# Minibinder designs against a Planctomycetota anti-sigma factor antagonist

The target is an anti-sigma factor antagonist from Planctomycetota, possibly a single domain of the protein. The binder is a helical miniprotein of 94 residues.

Target sequence: MTERQHIVVTIIGELANVRFVDKRITDSANIEDLGEELFSLVTQDRMKHILLNFLGVEFMSSAALNKLITLDKKVKEVGGILRLCCLKDEIMEVFVLTRLNRVFDIRKTEAEALRAFGAES

Starting design: NEEEQEEEDEEIIELGEEVDEAAMRELRKAGREGKASEKIVEAANEKVGLLMISVLAMYLLGDLTAKEAKEAFEEVMREARRQARKLLRMAKSQ

Structure prediction before any mutation:
């Protein structure tokens, strides 16, 4: 297994519950590595249900947002579900501005997101 | 059909990434030549990058056709070049 440096993954049944290591997701070299780590959840680990928990994330650049769009595409291609939770208000404002809040399924809390995954099973 | 739509979406997402990378290269080059701070260059790049994200979102939501998204990406690159010219003028004003 390849060790992941930018995310921490906890498996809950068939769900990959993901936390981000960095508070600021801005460095272009790190963003490419982050993208590869996220995509490997689908392409290598074959996960279909992914929760991205943004607790502790204070800033996310547009390049990082593009990786999330690509991840959502890959998850949908395998019939899976991607949800986000715990977005800081400042980050959520960027999602609203760009309409990403309409693209992604965003829940306020981790508990709410986990309930949504439980209702899907 | 769904396979053709999935391939088209992948093409548009990849094009968005290419545009973002091209814009970043132009802004960073202009920033170096204009001796702009990294903070100013990052702000210009973020502004252009958020425009690109908005185009992708509108396309994925069905508000833009693929053709319209490609045209909008050309507008994003024009904005990047406009920002690059601003960065170059900073050196001249000093």
């Amino acid at each position: 297994m390849t060790e992941r440096q930018h995310i921490v993954v906890t498996i809950i049944g068939e769900l990959a519950n993901v936390r981000f290591v960095d508070k600021r997701i801005t460095d272009s070299a790190n963003i490419e590595d982050l993208g590869e780590e996220l995509f490997s959840l689908v392409t290598q680990d074959r996960m279909k249900h992914i929760l991205l928990n943004f607790l502790g994330v204070e800033f996310m650049s547009s390049a990082a947002l593009n990786k999330l769009i690509t991840l959502d595409k890959k998850v949908k291609e395998v019939g899976g579900i991607l949800r986000l939770c715990c977005l800081k208000d400042e980050i959520m404002e960027v999602f609203v501005l760009t309409r990403l809040n309409r693209v992604f399924d965003i829940r306020k809390t981790e508990a709410e997101a986990l309930r949504a995954f439980g209702a899907e099973s | 059909n769904e396979e053709e739509q999935e391939e088209e979406d992948e093409e548009i997402i990849e094009l968005g990434e290419e545009v973002d990378e091209a814009a970043m290269r132009e802004l960073r080059k202009a920033g170096r030549e204009g001796k702009a701070s990294e903070k100013i260059v990052e702000a210009a790049n973020e502004k252009v990058g958020l425009l690109m994200i908005s185009v992708l979102a509108m396309y994925l939501l069905g508000d833009l056709t693929a053709k319209e998204a490609k045209e909008a990406f050309e507008e994003v690159m024009r904005e990047a070049r406009r920002q690059a010219r601003k960065l170059l003028r900073m050196a001249k004003s000093q």

All structures and binding outcomes here are computational estimates, and none has been measured.

The starting design meets the target with two helices. Along binder helix 2, E46, L50, M52, I53, L56, A57, M58 and L61 face the target's S61–I69 and T98–V103 stretches. Binder helix 1 lies against the target's N66, I69 and K73, and brings acidic side chains near the target's E32 and E77. This design is the current lead as the swaps begin.

## 1. L61R

Binder L61, on helix 2, rests against the target's R99, R102 and V103. The predicted affinity of L61R is sharply down. No reliable bound arrangement emerges, so new contacts cannot be read. A positive charge beside two target arginines is a plausible cause, and L61 stays.

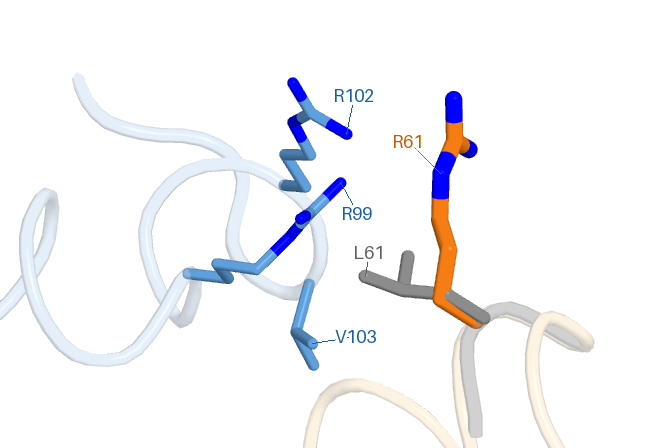
L61R near target R99, R102 and V103, with the old side chain in gray, the new one in orange and target residues in blue. Dashes in these pictures mark polar contacts in a single prediction; the text follows the consensus of the predictions, so the two can differ.

## 2. I53Y

Binder I53, midway along helix 2, nestles among the target's L65, N66, I69, T98 and L100. With I53Y, the complex is predicted to form far less readily. The binder's placement is again too uncertain to interpret. The tyrosine ring may be too large for this mostly nonpolar hollow, and the swap is dropped.

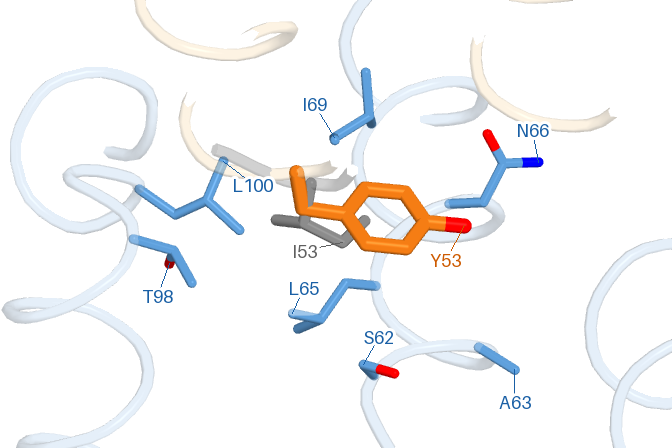
I53Y with target S62, A63, L65, N66, I69, T98 and L100.

## 3. L61M

This design replaces the binder leucine beside target R99, R102 and V103 with methionine. In the L61M variant, the modelled hold on the target is weaker. Methionine reaches the same residues, so the contacts alone do not explain the loss. Its flexible, unbranched chain may fit less snugly than leucine, which stays.

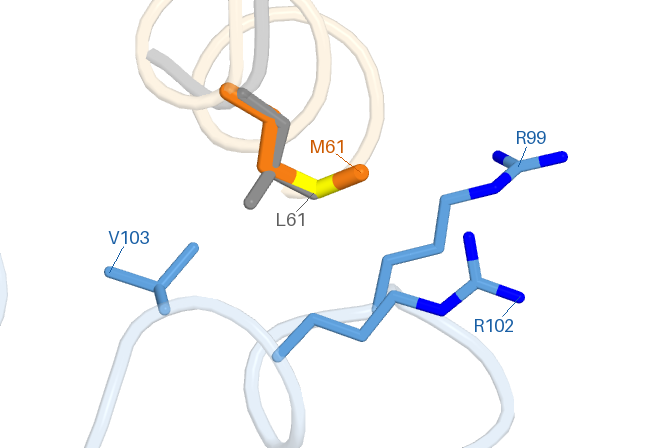
L61M beside target R99, R102 and V103.

## 4. I53H

Histidine replaces binder I53 in the hollow lined by target L65, I69 and L100. The logged prediction for I53H is a binder likely looser than the current lead.

H53 hydrogen-bonds to target N66 and touches S62, L65, T98 and L100, but loses I69. Binder L56 also leaves target I69, and binder M52 leaves target N66. Although binder D20 gains hydrogen bonds to target S62 and N66, the polar gains apparently do not repay the lost packing. I53 stays.

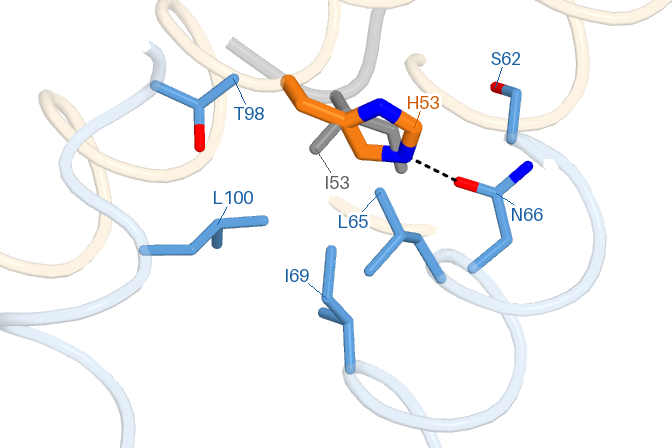
I53H among target S62, L65, N66, I69, T98 and L100.

## 5. L50Y

Binder L50, one helical turn before I53, touches the target's S62 and T98. Relative to the current lead, L50Y is predicted to improve binding.

Y50 keeps those contacts, extends to target L65 and V94, and hydrogen-bonds to the backbone of M60 in a target loop. The ring probably fills space that leucine leaves open, while the hydroxyl finds a polar partner. Nearby, binder D20 gains a hydrogen bond to target S62, and binder E46 settles against target F59 while losing its bond to the S62 backbone. L50Y becomes the current lead.

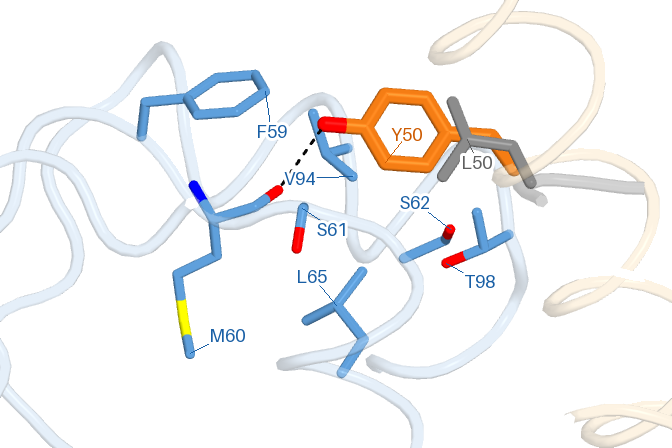
L50Y with target F59, M60, S61, S62, L65, V94 and T98.

## 6. E71K

Binder E71 sits on helix 3 and makes no lasting contact with the target. Swap in E71K and the design ends up a stronger binder by prediction. Lysine makes no lasting contact either, so the interface offers no explanation. An effect on the binder's own fold or charge balance is possible. E71K joins L50Y in the current lead.

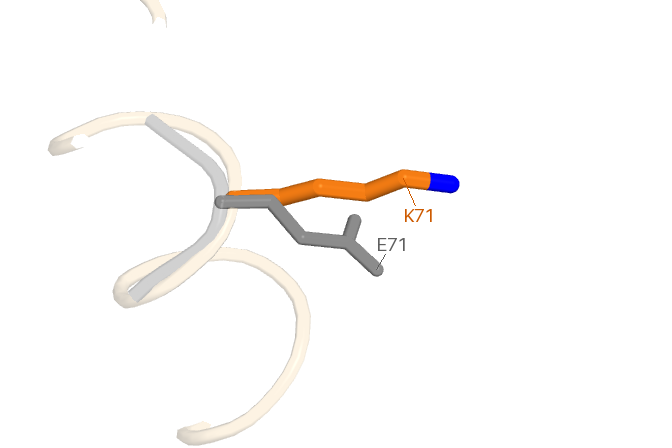
E71K, with no target residue close enough to draw.

## 7. Y50L

This swap returns binder position 50 to leucine, replacing the tyrosine that bonds to the target's M60 backbone and touches S62, L65, V94 and T98. Predicted affinity for Y50L is down. Leucine reaches only target V94 and T98, and binder D20 loses its bond to target S62. The reversal supports a contribution from tyrosine, though it cannot separate ring packing from hydrogen bonding. Y50 stays.

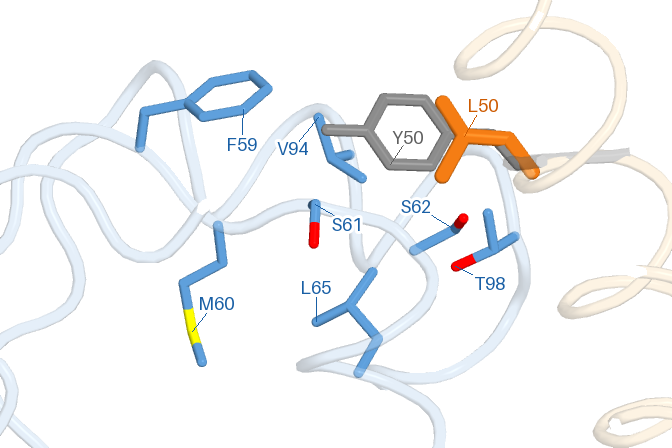
Y50L with target F59, M60, S61, S62, L65, V94 and T98.

## 8. I53M

In the current lead, binder I53 touches target S62, L65, N66, I69, T98 and L100. If it becomes methionine, the complex is expected to form much less readily.

M53 keeps those partners except N66, but binder Y50 loses its bond to the target's M60 backbone and its packing against S62 and L65. The longer chain seems to unseat its neighbour, which suggests that being nonpolar is not enough here. The swap is dropped.

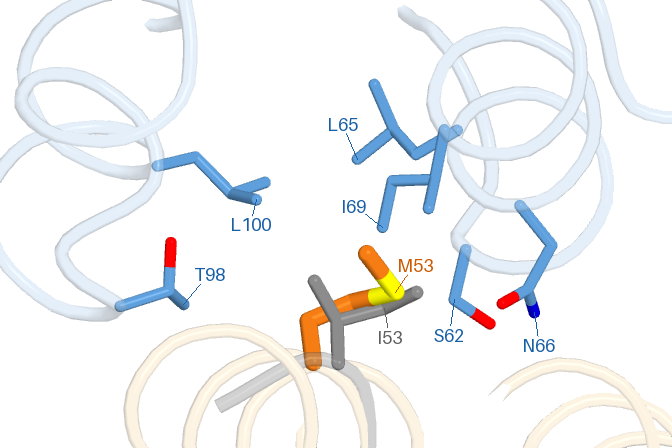
I53M among target S62, L65, N66, I69, T98 and L100.

## 9. E75R

Binder E75, a turn beyond K71 on helix 3, has no persistent target partner. In the E75R variant, the computed hold on the target is essentially unchanged. Arginine finds no partner either. Making this helix more positive therefore does not appear to be a general route to improvement, and E75 stays.

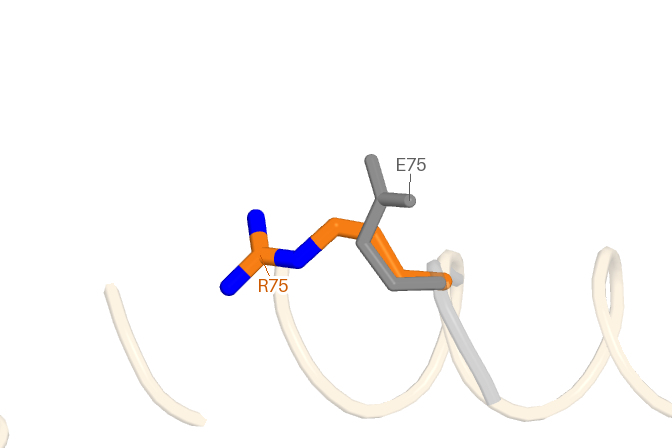
E75R, with no target residue near enough to show.

## 10. L61Y

Tyrosine replaces binder L61, which now lies against target R102 and V103. The logged prediction for L61Y is a binder likely far looser than the current lead. Y61 keeps target R102 but loses V103, while binder S54 picks up target T98. The ring probably cannot settle against valine as the compact leucine does. L61 stays.

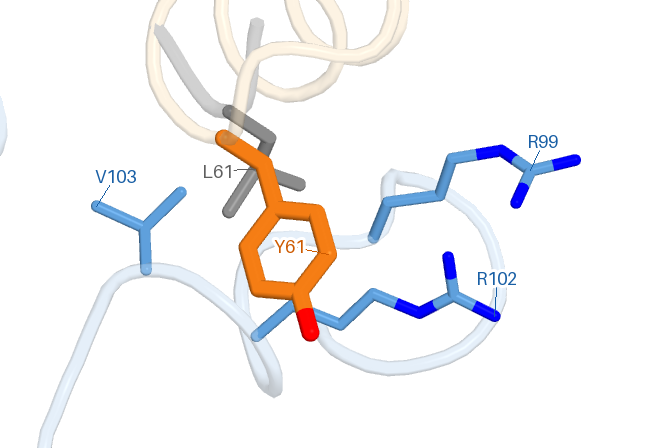
L61Y beside target R99, R102 and V103.

## 11. E10D

Binder E10, on helix 1, touches target K73 and lies near the similarly charged target E77. Relative to the current lead, E10D is predicted to do essentially nothing to binding. D10 forms a salt bridge with target K73, but binder D9 loses its own, and the acid remains close to E77. The bridge seems merely to change hands, and E10 stays.

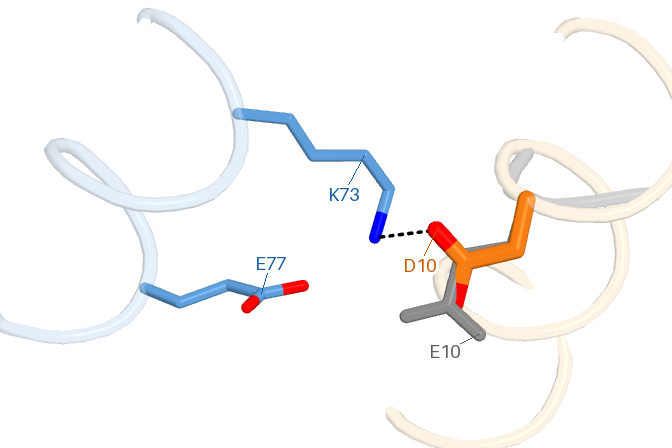
E10D with target K73 and E77.

## 12. M58S

Binder M58, on helix 2, leans on R99 in a target loop. Swap in M58S and the design is expected to bind much like the current lead. Serine hydrogen-bonds to target R99, which also gains a salt bridge from binder D63 and contact with binder L61. Polar contacts apparently substitute for methionine's packing without adding to it. The swap is not carried forward.

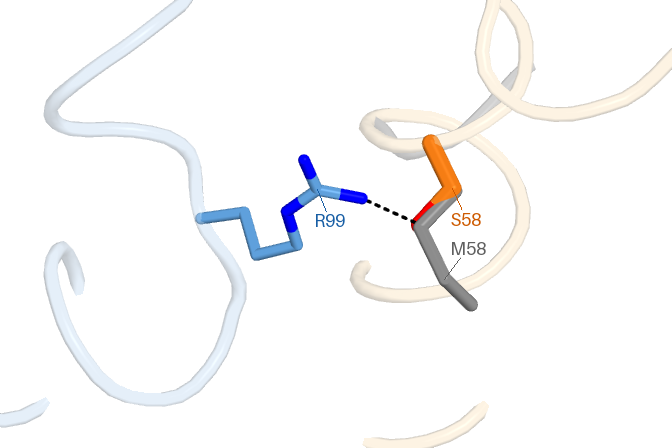
M58S beside target R99.

## 13. I53T

Threonine replaces binder I53, whose partners are target S62, L65, N66, I69, T98 and L100. The predicted affinity of I53T is steeply down.

T53 hydrogen-bonds to target N66 and keeps T98 and L100, but no longer reaches S62, L65 or I69. Threonine branches like isoleucine but is smaller and polar, so it probably underfills the hollow. As with histidine, a bond to N66 does not appear to compensate. I53 stays.

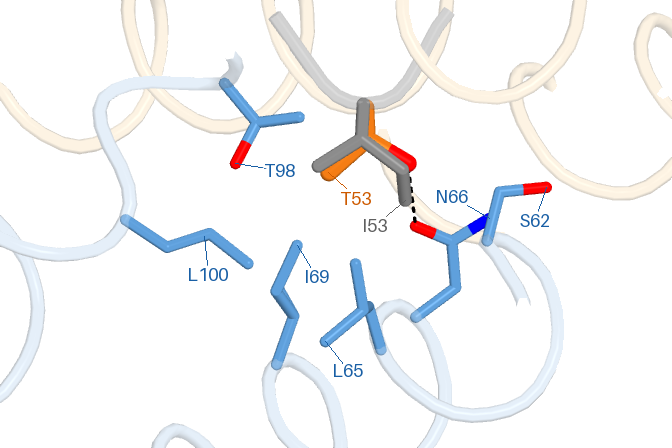
I53T among target S62, L65, N66, I69, T98 and L100.

## 14. M52Q

Binder M52, on helix 2, only grazes target N66 in the current lead. With M52Q, the complex is predicted to form more readily.

Q52 hydrogen-bonds to target N66. Glutamine has roughly methionine's reach, and its amide can pair with asparagine's. The likely benefit is a polar contact gained at little cost, since I53 still fills the hollow next door. M52Q joins L50Y and E71K in the current lead.

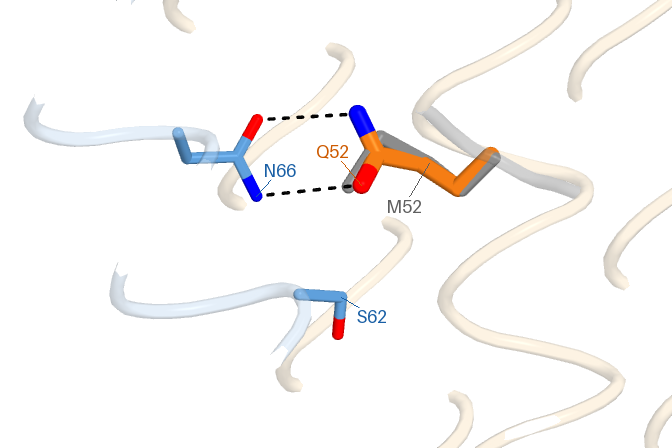
M52Q with target S62 and N66.

## 15. E6L

Binder E6, early in helix 1, lies near the negative charge of target E77. In the E6L variant, the predicted hold on the target is about the same. That charge pairing disappears and the L6 backbone hydrogen-bonds to target K73, but binder D9 loses its packing and salt bridge with K73. The changes may cancel, and E6 stays.

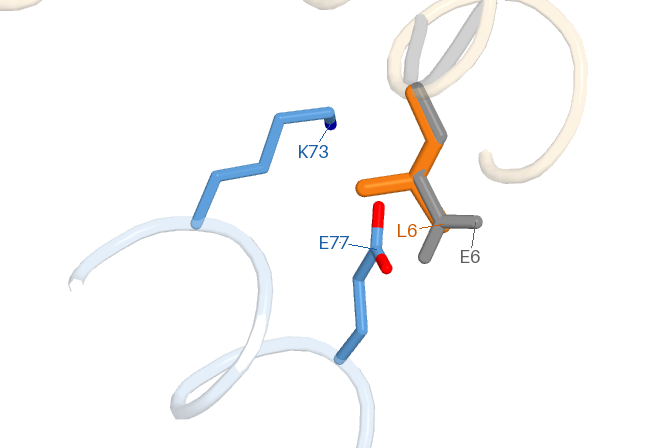
E6L with target K73 and E77.

## 16. E17K

Binder E17, on helix 1, touches target N66 and forms a salt bridge with target K67. The logged prediction for E17K is a binder likely looser than the current lead. Both contacts go, and K17 places a positive charge near target K67. Either repulsion or the missing contacts could account for the loss. E17 stays.

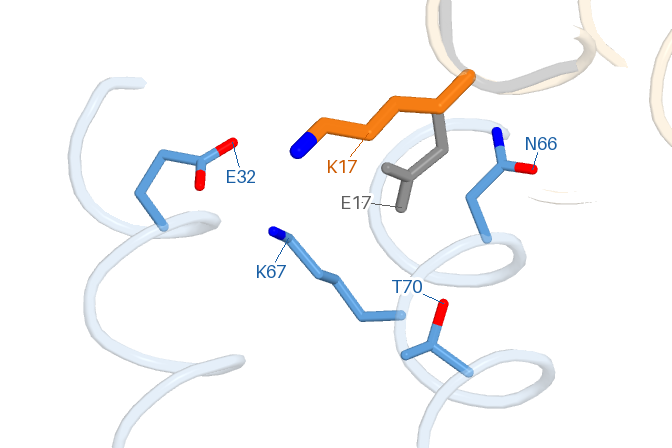
E17K with target E32, N66, K67 and T70.

## 17. L61R

Arginine again replaces binder L61 beside target R102 and V103, now in a design carrying L50Y, E71K and M52Q. Relative to the current lead, L61R is predicted to reduce binding greatly.

This time the contacts can be read: R61 touches both residues and hydrogen-bonds to the target's R102 backbone. They do not account for the drop. Charge repulsion may contribute, but neutral methionine and tyrosine also fare worse, so leucine's shape probably matters too. L61 stays.

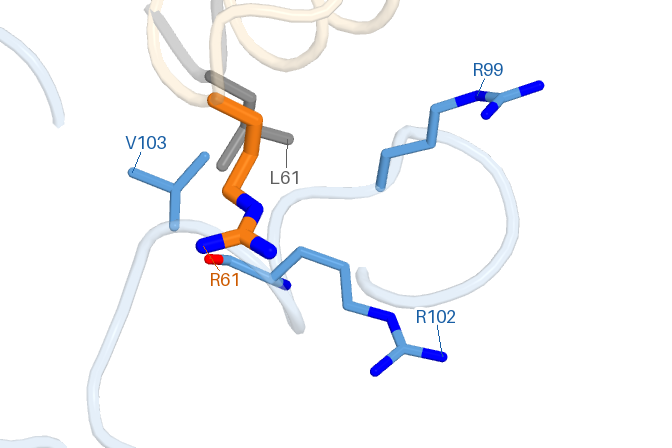
L61R beside target R99, R102 and V103.

## 18. E17S

Serine replaces binder E17, the partner of target N66 and K67. Swap in E17S and the design is predicted to bind about as well as the current lead. S17 only brushes target N66 and makes no salt bridge. The bridge thus looks dispensable, which points to repulsion as the likelier problem with lysine. The swap is not carried forward.

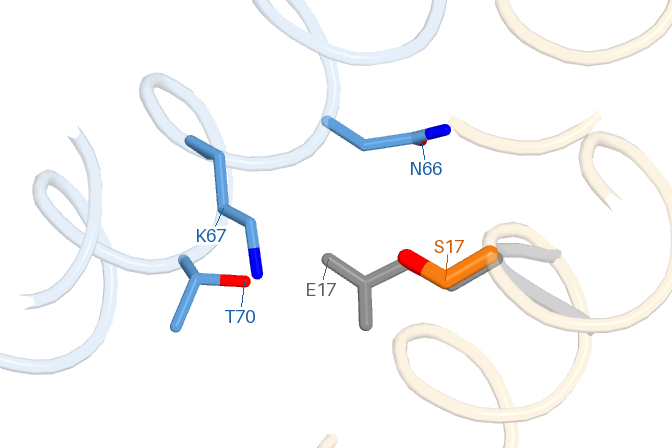
E17S with target N66, K67 and T70.

## The best design

The best design carries L50Y, M52Q and E71K. It is predicted to bind far better than the starting design, and its modelled interface is confident.

Final sequence: NEEEQEEEDEEIIELGEEVDEAAMRELRKAGREGKASEKIVEAANEKVGYLQISVLAMYLLGDLTAKEAKKAFEEVMREARRQARKLLRMAKSQ

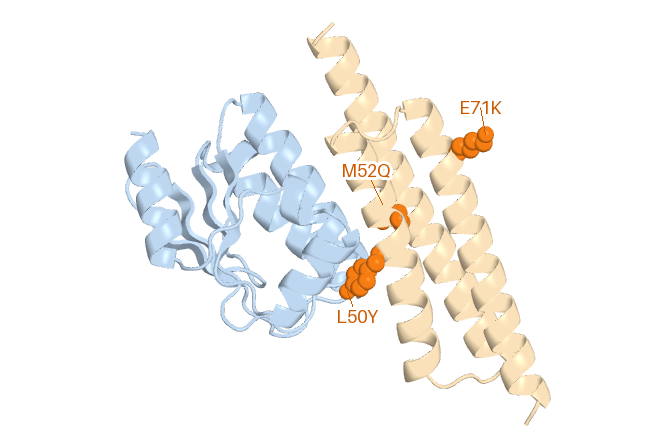
The whole final complex, with the target in pale blue, the binder in pale orange and the side chains that differ from the start as orange spheres.

## What this target wants from a binder

The predictions favor an interface carried by binder helix 2. Position 53 calls for isoleucine's compact, nonpolar shape against target L65, I69, T98 and L100, and position 61 for leucine against target R102 and V103. Position 50 does better with tyrosine, which spans target L65 and V94 and bonds to the M60 backbone. Position 52 benefits from glutamine's amide beside target N66. Lysine at binder position 71 is also favored, for reasons the contacts do not reveal.

The swaps tried at binder positions 6, 10, 58 and 75 make little predicted difference, and position 17 accepts glutamate or serine. The predictions argue against a positive charge facing target K67, against arginine, tyrosine or methionine at binder position 61, and against bulkier, longer or polar side chains at binder position 53. They favor adding hydrogen bonds where the nonpolar packing stays intact.